Biochemist: The target is a fluoroacetyl-CoA-specific thioesterase-like domain-containing protein from Sordariomycetes.

Target sequence: MWRTVRVKLTNAQLRVKSSDLASAISTDSQDAFPNVFATARLVALMEIASTRALTPLLQPGQLSVGVSIDMTHSAPTPPGAEVTATATYVGKDEKLYVFDVVAKDEGGEVGKAVHRRPIVNAK

Starting minibinder: MLEMYSDPDSYKLKASNKNVQIEIEINKDGVDVIIIGKDSGIDPLTDDLLELLRLAQKVQKTGDKKAAKKLAKKAEKILKKLQ

Modelled complex:
């Protein structure tokens, strides 16, 4: 059977909500955080954008897992604002597919990363 | 068969033989790489398809004729693998 595979520039987007703040993970009231998008949540968004580039290429029984991310979170994003992470495939380092990821909100760039992940067998 | 189209805002490439068809569209809104073929032919092409995407993104970003030539050359290599 013939099939179609579509590979494109990929992104992931979210509107910042209370569960996306660093305070949502904290278990100690003395942990003080600003009321803005958590760096850890930005990392997750960047990973999702990168994973989406590989999803159409996965064979049955394959998954992709993150191995490393080297990122900078350079500007805050308040609740209610939208953040978009866009992943660009830039090459392969042995088994690792390498992505440059840029995140933006209405004010411009809020972060960037280099992210590495392989394709692995889930079974 | 290889067909290429360009204007100031877009670039399209179509390449095909009896076993596989590749379509690439590049414009200011995005890059779209489509390959159509049999499962057994496409399954081993993961790295090749990502390389097509990488080259297409370079064409989008730069408009460079050398990048477009590399993209077309990569598409032809894939066709030859699937002859």
């Amino acid at each position: 059977m013939w099939r179609t595979v579509r590979v494109k520039l990929t992104n992931a987007q979210l509107r910042v909500k209370s569960s996306d703040l660093a305070s949502a993970i904290s278990t100690d009231s003395q942990d003080a955080f600003p009321n803005v998008f958590a760096t850890a949540r930005l990392v997750a968004l960047m990973e999702i954008a990168s994973t989406r580039a590989l999803t159409p290429l996965l064979q049955p029984g394959q998954l992709s897992v993150g191995v490393s991310i080297d990122m900078t979170h350079s500007a805050p994003t308040p609740p209610g604002a939208e953040v978009t992470a866009t992943a660009t495939y830039v090459g392969k380092d042995e088994k690792l597919y390498v992505f440059d990821v840029v995140a933006k909100d209405e004010g411009g760039e809020v972060g960037k990363a280099v992210h590495r992940r392989p394709i692995v067998n889930a079974k | 068969m290889l067909e290429m189209y360009s204007d100031p805002d877009s670039y399209k490439l179509k390449a095909s033989n009896k076993n596989v068809q590749i379509e690439i569209e590049i414009n200011k809104d995005g890059v779209d790489v489509i390959i159509i073929g049999k499962d057994s032919g496409i399954d081993p092409l993961t790295d090749d398809l990502l390389e097509l995407l990488r080259l297409a993104q370079k064409v989008q970003k730069t408009g460079d004729k050398k990048a477009a030539k590399k993209l077309a050359k990569k598409a032809e290599k894939i066709l030859k693998k699937l002859q």

All structures and binding outcomes here are computed, not measured. What does Thr46Asn + Leu49Ile do to the binder?

Structural biologist: It brings a large predicted loss. Both positions, in the binder's second helix, still touch target Leu57, and Ile49 also reaches target Val7. Binder Leu50 parts from target Leu54, but the contacts hardly explain so large a drop.

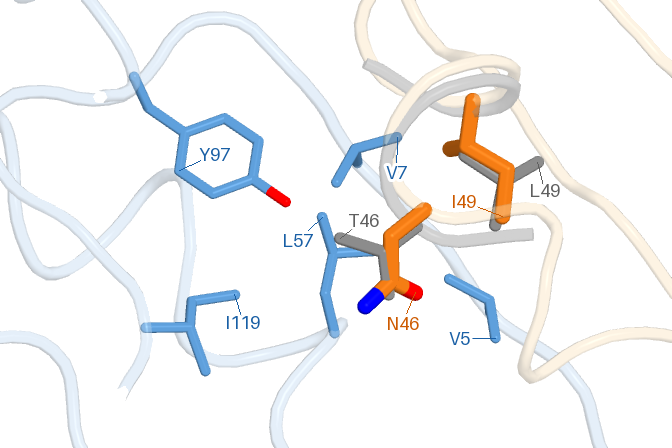
Thr46Asn + Leu49Ile near target Val7 and Leu57, with old side chains gray, new ones orange and target residues blue. Dashes in these pictures mark polar contacts in a single prediction; the text counts only contacts that most of the models share.

Biochemist: What about Lys18Met + Asp39Glu + Ile42Asp?

Structural biologist: Computed binding goes down. In the binder's first helix, Glu39 keeps the salt bridge to target Arg3, but Asp42 gives up isoleucine's contacts with target Arg3 and Val5. Binder Asp43 also lets go of target Arg3 and Gln59.

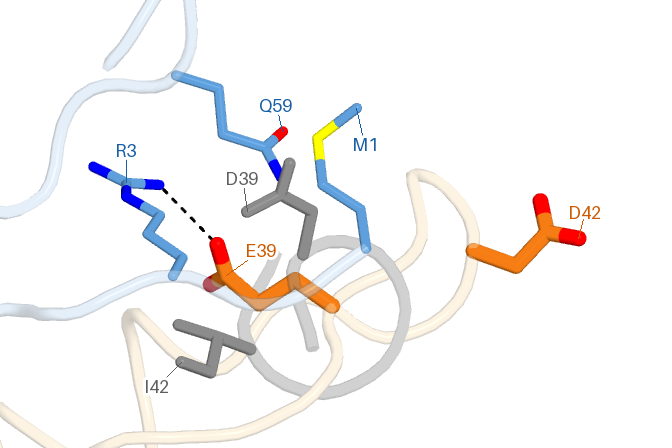
Asp39Glu + Ile42Asp near target Met1, Arg3 and Gln59, with the old binder overlaid on the new pose.

Biochemist: And Ile36Tyr + Gly37Arg + Gln57Met?

Structural biologist: The predicted effect is negative. On the binder's fourth strand, which pairs with a target strand, Tyr36 loses target Trp2, while Arg37 preserves the backbone hydrogen bond to target Arg3. That target arginine loses its salt bridge with binder Asp39 and its contact with binder Ile42, perhaps through crowding.

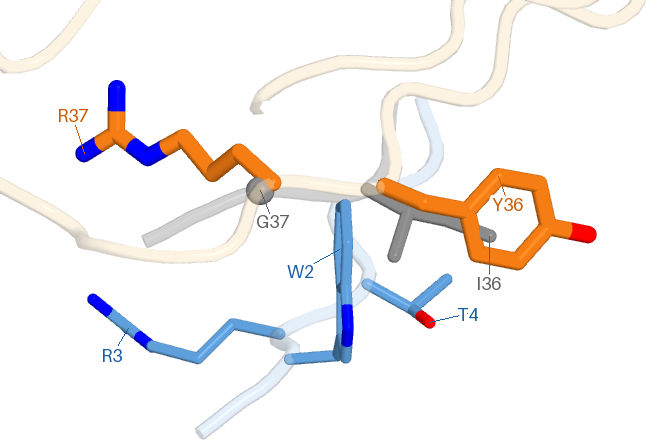
Ile36Tyr + Gly37Arg beside target Trp2, Arg3 and Thr4.

Biochemist: How does Lys18Arg + Leu53Phe fare?

Structural biologist: Predicted binding is reduced. Binder loop position 18 only grazes target Trp2 either way. Phe53 keeps leucine's contacts with target Val7 and Lys8 and adds Leu9, so the contacts leave the loss unexplained.

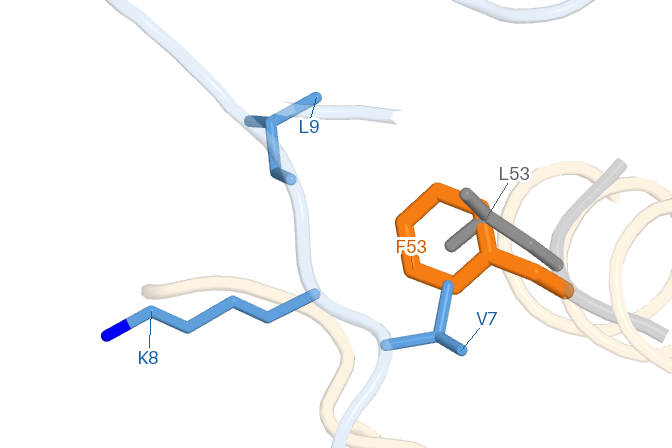
Leu53Phe beside target Val7, Lys8 and Leu9.

Biochemist: What happens with Lys18Ala + Ile42Trp?

Structural biologist: This design is computed to be unfavorable. Binder Trp42 touches target Arg3 but no longer Val5, and binder Asp43 loses its salt bridge to that arginine. Isoleucine may fit here better than either a bulky ring or an acid.

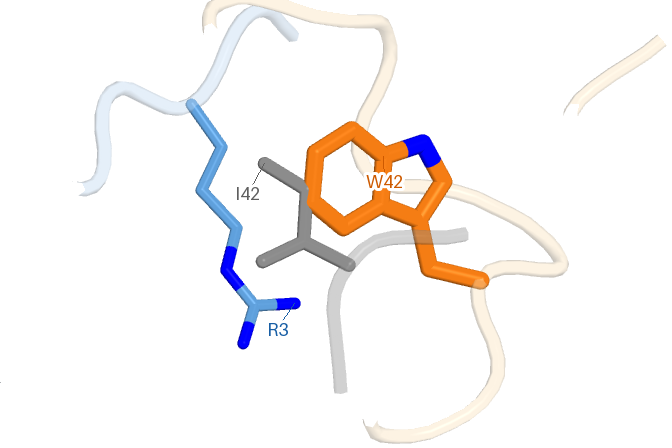
Ile42Trp beside target Arg3, with the old binder overlaid on the new pose.

Biochemist: And Ile34Pro + Ile35Leu + Ile36Leu?

Structural biologist: Computed binding falls sharply, and the binder cannot be placed reliably. The original isoleucines cover target Trp2, Thr4, Val5 and Arg6. Proline restricts the backbone and lacks an amide hydrogen, so it may distort the pairing strand, though its effect is not isolated.

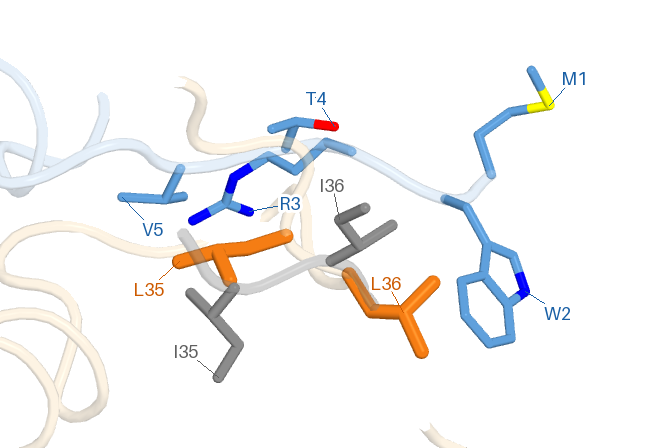
Ile35Leu + Ile36Leu overlaid on the earlier pose, beside target Met1 through Val5.

Biochemist: What comes of Ile35Asn + Thr46Tyr + Leu50Glu?

Structural biologist: The predicted effect is strongly negative, with no trustworthy binding arrangement. Originally, binder Ile35 rests on target Val5, and binder Leu50 nestles among target Leu54, Leu57, Tyr89 and Tyr97. Burying an amide and a charge against these greasy surfaces is probably costly.

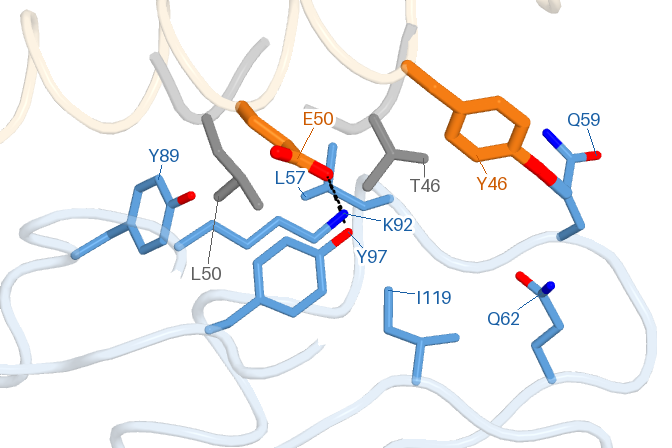
Thr46Tyr + Leu50Glu with target Leu57, Tyr89 and Tyr97.

Biochemist: How about Asp32Ser + Arg54Ser?

Structural biologist: That is a predicted loss. Binder Ser32 forfeits the salt bridge to target Arg6, and binder Ser54 loses target Val90 while hydrogen-bonding to the backbone of target Tyr89. New hydrogen bonds from binder Gln57 apparently do not compensate.

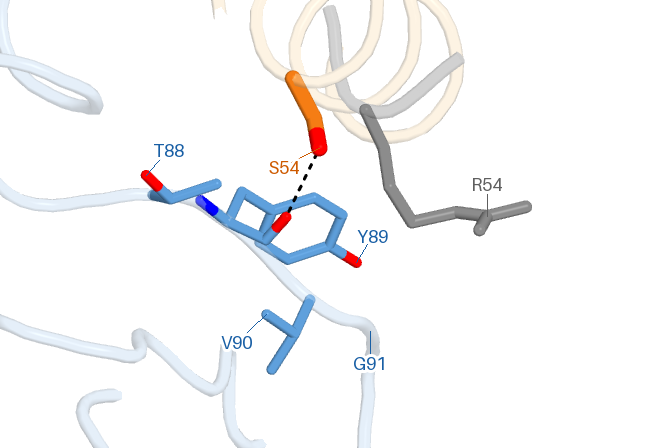
Arg54Ser beside target Thr88 through Gly91.

Biochemist: And Asp43Tyr + Leu53Tyr?

Structural biologist: Predicted binding drops. Binder Tyr43 replaces the salt bridge to target Arg3 with a hydrogen bond, while binder Tyr53 adds a bond to the backbone of target Leu9. The missing charge pair may matter more than the added contacts.

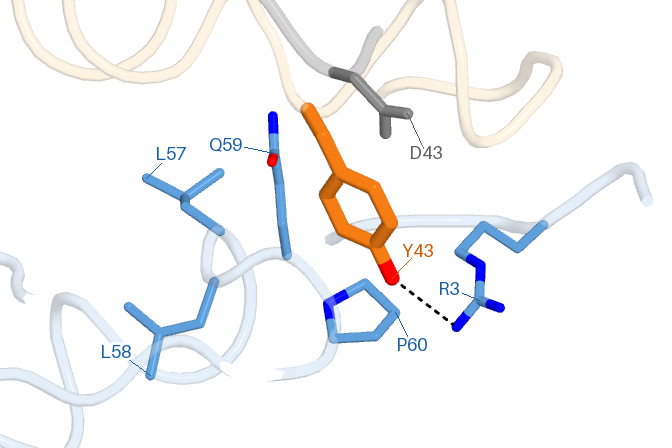
Asp43Tyr near target Arg3, Gln59 and Pro60.

Biochemist: What does Thr46Arg + Arg54Ala + Gln57Lys do?

Structural biologist: It is computed to be highly unfavorable, so the start remains the working design. Binder Arg46 gains hydrogen bonds to target Gln62 and Tyr97, but binder Ala54 loses target Val90, and binder Lys57 presses against target Leu9 and Thr88. No single swap can be blamed.

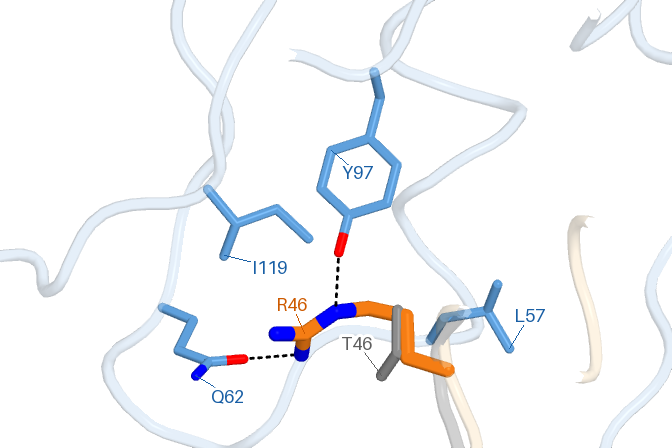
Thr46Arg among target Leu57, Gln62, Tyr97 and Ile119.

Biochemist: What about Ile36Glu + Leu82Val?

Structural biologist: Predicted binding is improved, and this becomes the working design. Binder Glu36 trades contact with target Trp2 for a hydrogen bond to Thr4, whose hydroxyl suits a carboxylate. Val82, in the binder's third helix, makes no lasting target contact but could contribute indirectly.

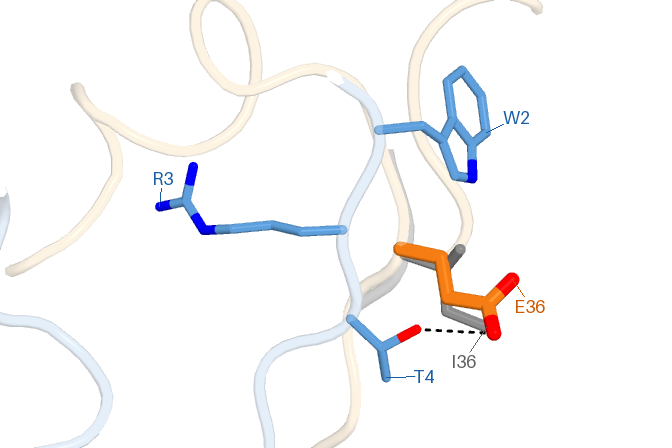
Ile36Glu beside target Trp2, Arg3 and Thr4.

Biochemist: From there, how does Ile34Arg + Glu36Asn + Lys38Met fare?

Structural biologist: Computed binding goes down. Binder Asn36 retains the hydrogen bond to target Thr4, and binder Met38 adds contact with target Met1. However, binder Arg34 puts a positive charge beside target Arg6, where isoleucine simply rests against it, so repulsion is a plausible cause.

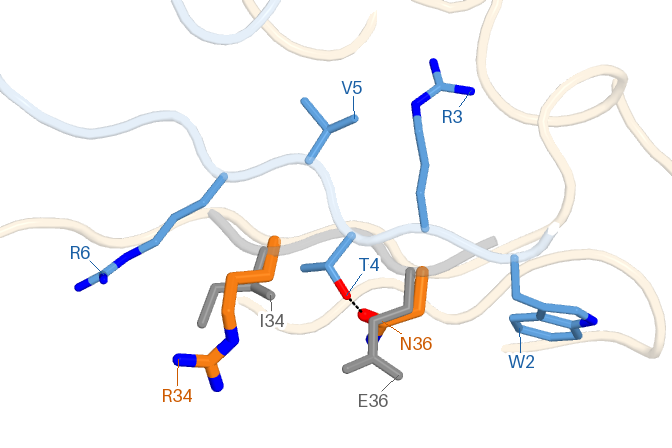
Ile34Arg + Glu36Asn opposite target Trp2 through Arg6.

Biochemist: And Glu36Gln + Asp39Asn + Asp47Glu?

Structural biologist: Predicted binding is essentially unchanged, so the working design stays. Binder Gln36 still bonds to target Thr4, and binder Asn39 holds target Arg3 by a hydrogen bond instead of a salt bridge. Binder Glu47 keeps the salt bridge to target Lys92 but loses Tyr97.

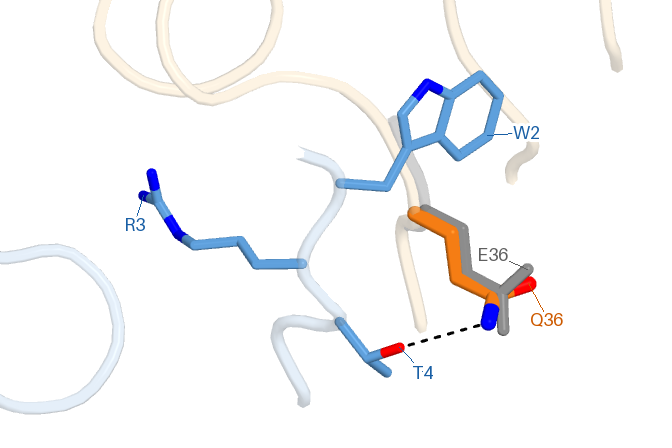
Glu36Gln beside target Trp2, Arg3 and Thr4.

Biochemist: What happens with Glu36Arg + Gly37Ala?

Structural biologist: The pair gives a predicted loss. Binder Arg36 touches target Trp2 and Thr4 but lacks glutamate's hydrogen bond. Binder Asp39 also loses its salt bridge to target Arg3, although the backbone pairing at binder position 37 survives.

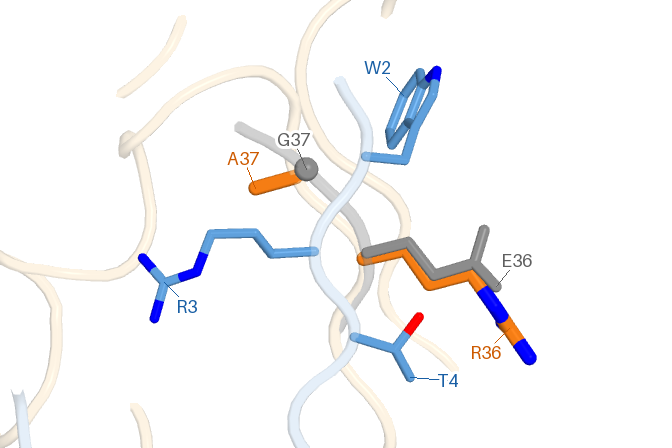
Glu36Arg + Gly37Ala opposite target Trp2, Arg3 and Thr4.

Biochemist: How about Ile35Val + Asp47Ser?

Structural biologist: Computed binding goes up, and both swaps join the working design. Binder Val35 keeps its backbone bond to target Val5 but sheds the side-chain contact. Binder Ser47 gives up the salt bridge to target Lys92 and the hydrogen bond to Tyr97, whose side chain binder Thr46 now touches. With mostly lost contacts, the gain has no clear explanation.

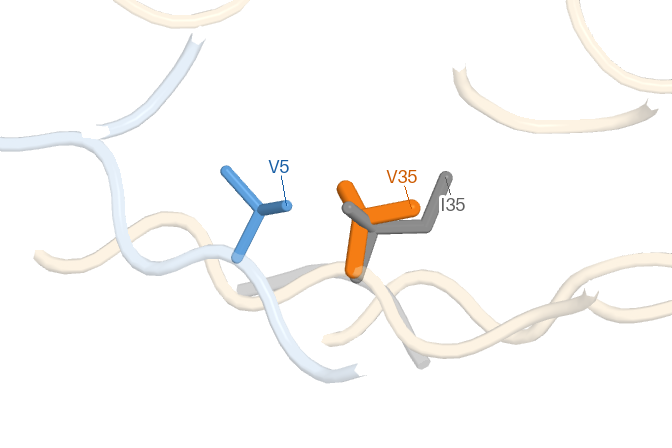
Ile35Val beside target Val5.

Biochemist: And Gly41Val + Thr46Arg + Leu49Ile?

Structural biologist: The predicted effect is positive, making this the working design. Binder Arg46 reaches farther than threonine, touching target Ile119 and hydrogen-bonding to target Gln62 and the Leu57 backbone. Binder Ile49 adds target Val7, while binder Val41 has no stable target partner. Thr46Arg and Leu49Ile each appear earlier in a large predicted loss, so the surrounding sequence seems to matter.

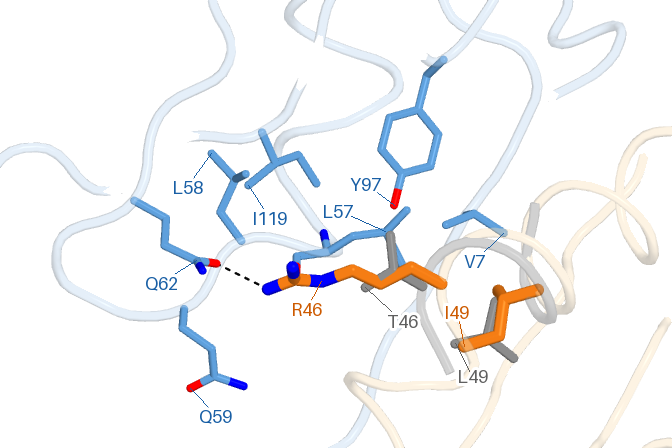
Thr46Arg + Leu49Ile among target Val7, Leu57, Gln62, Tyr97 and Ile119.

Biochemist: What does Asp32Val + Gly37Ala + Ser47Asp do?

Structural biologist: Predicted binding is reduced. Binder Asp47 recovers its bonds to target Lys92 and Tyr97, but binder Val32 cannot keep aspartate's salt bridge, by now with target Lys8. Binder Asp39 also loses target Gln59, and binder Arg46 its bond to the target backbone.

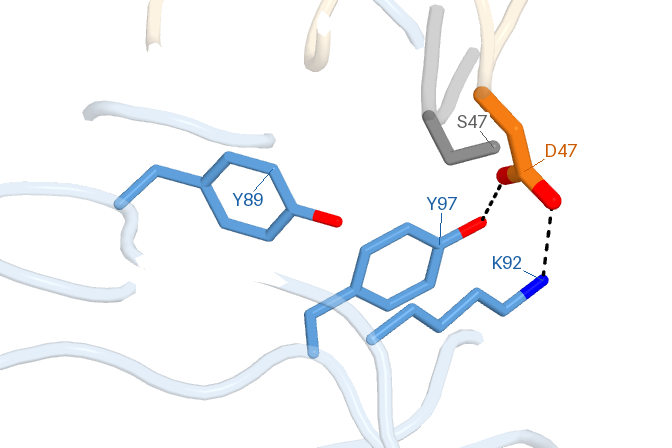
Ser47Asp near target Tyr89, Lys92 and Tyr97.

Biochemist: What about Asp39Asn + Gln57Ala?

Structural biologist: Computed binding stays about level, and neither swap is kept. Binder Asn39 again substitutes a hydrogen bond for the salt bridge to target Arg3, suggesting this charge is dispensable. Binder Ala57 touches target Leu9, which glutamine only brushes.

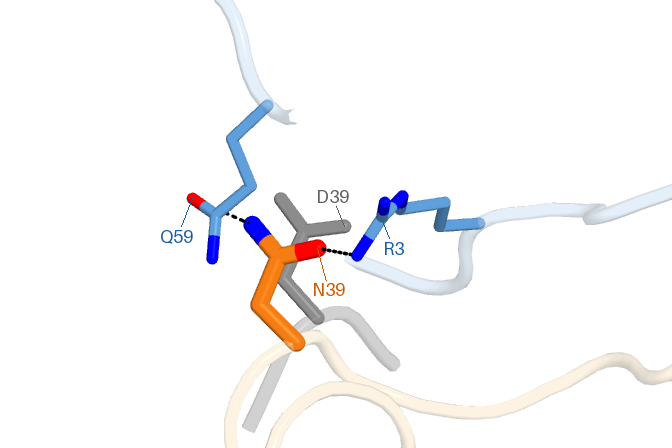
Asp39Asn beside target Arg3 and Gln59.

Biochemist: Which design is best overall?

Structural biologist: The one carrying Ile35Val + Ile36Glu + Gly41Val + Thr46Arg + Asp47Ser + Leu49Ile + Leu82Val. It shows a large predicted gain over the start, with a confidently modelled interface.

Its sequence: MLEMYSDPDSYKLKASNKNVQIEIEINKDGVDVIVEGKDSVIDPLRSDILELLRLAQKVQKTGDKKAAKKLAKKAEKILKKVQ

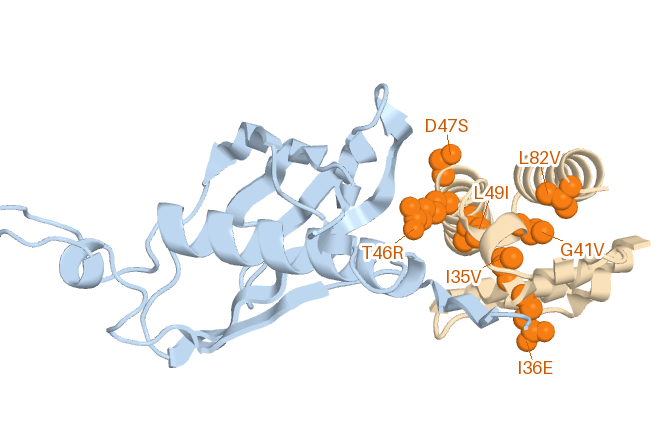
The final complex, with the target pale blue, the binder pale orange and side chains that differ from the start as orange spheres.

Biochemist: What does this target want from a binder?

Structural biologist: The predictions favor a binder strand whose residues 33, 35 and 37 pair with the backbone of target Val7, Val5 and Arg3. Along it, they favor an acid at 32 near target Arg6 and Lys8, branched hydrophobic residues at 33 to 35, a hydrogen-bond acceptor at 36 for target Thr4, and glycine at 37.

In the binder's helices, they favor Asp43 and either aspartate or asparagine at 39, facing target Arg3 and Gln59. Aliphatic side chains at binder positions 49, 50 and 53 cover target Val7, Leu57, Tyr89 and Tyr97. Binder Arg46 suits target Gln62 and Ile119 when accompanied by binder Val41 and Ile49, with Arg54 retained, and position 47 needs no salt bridge.

Since the swaps come in groups, the cautions are inferences. In the binder, the predictions lean against proline or arginine at 34, polar residues at 35 and 50, aromatic rings at 53, and replacing Ile42 or shortening Arg54.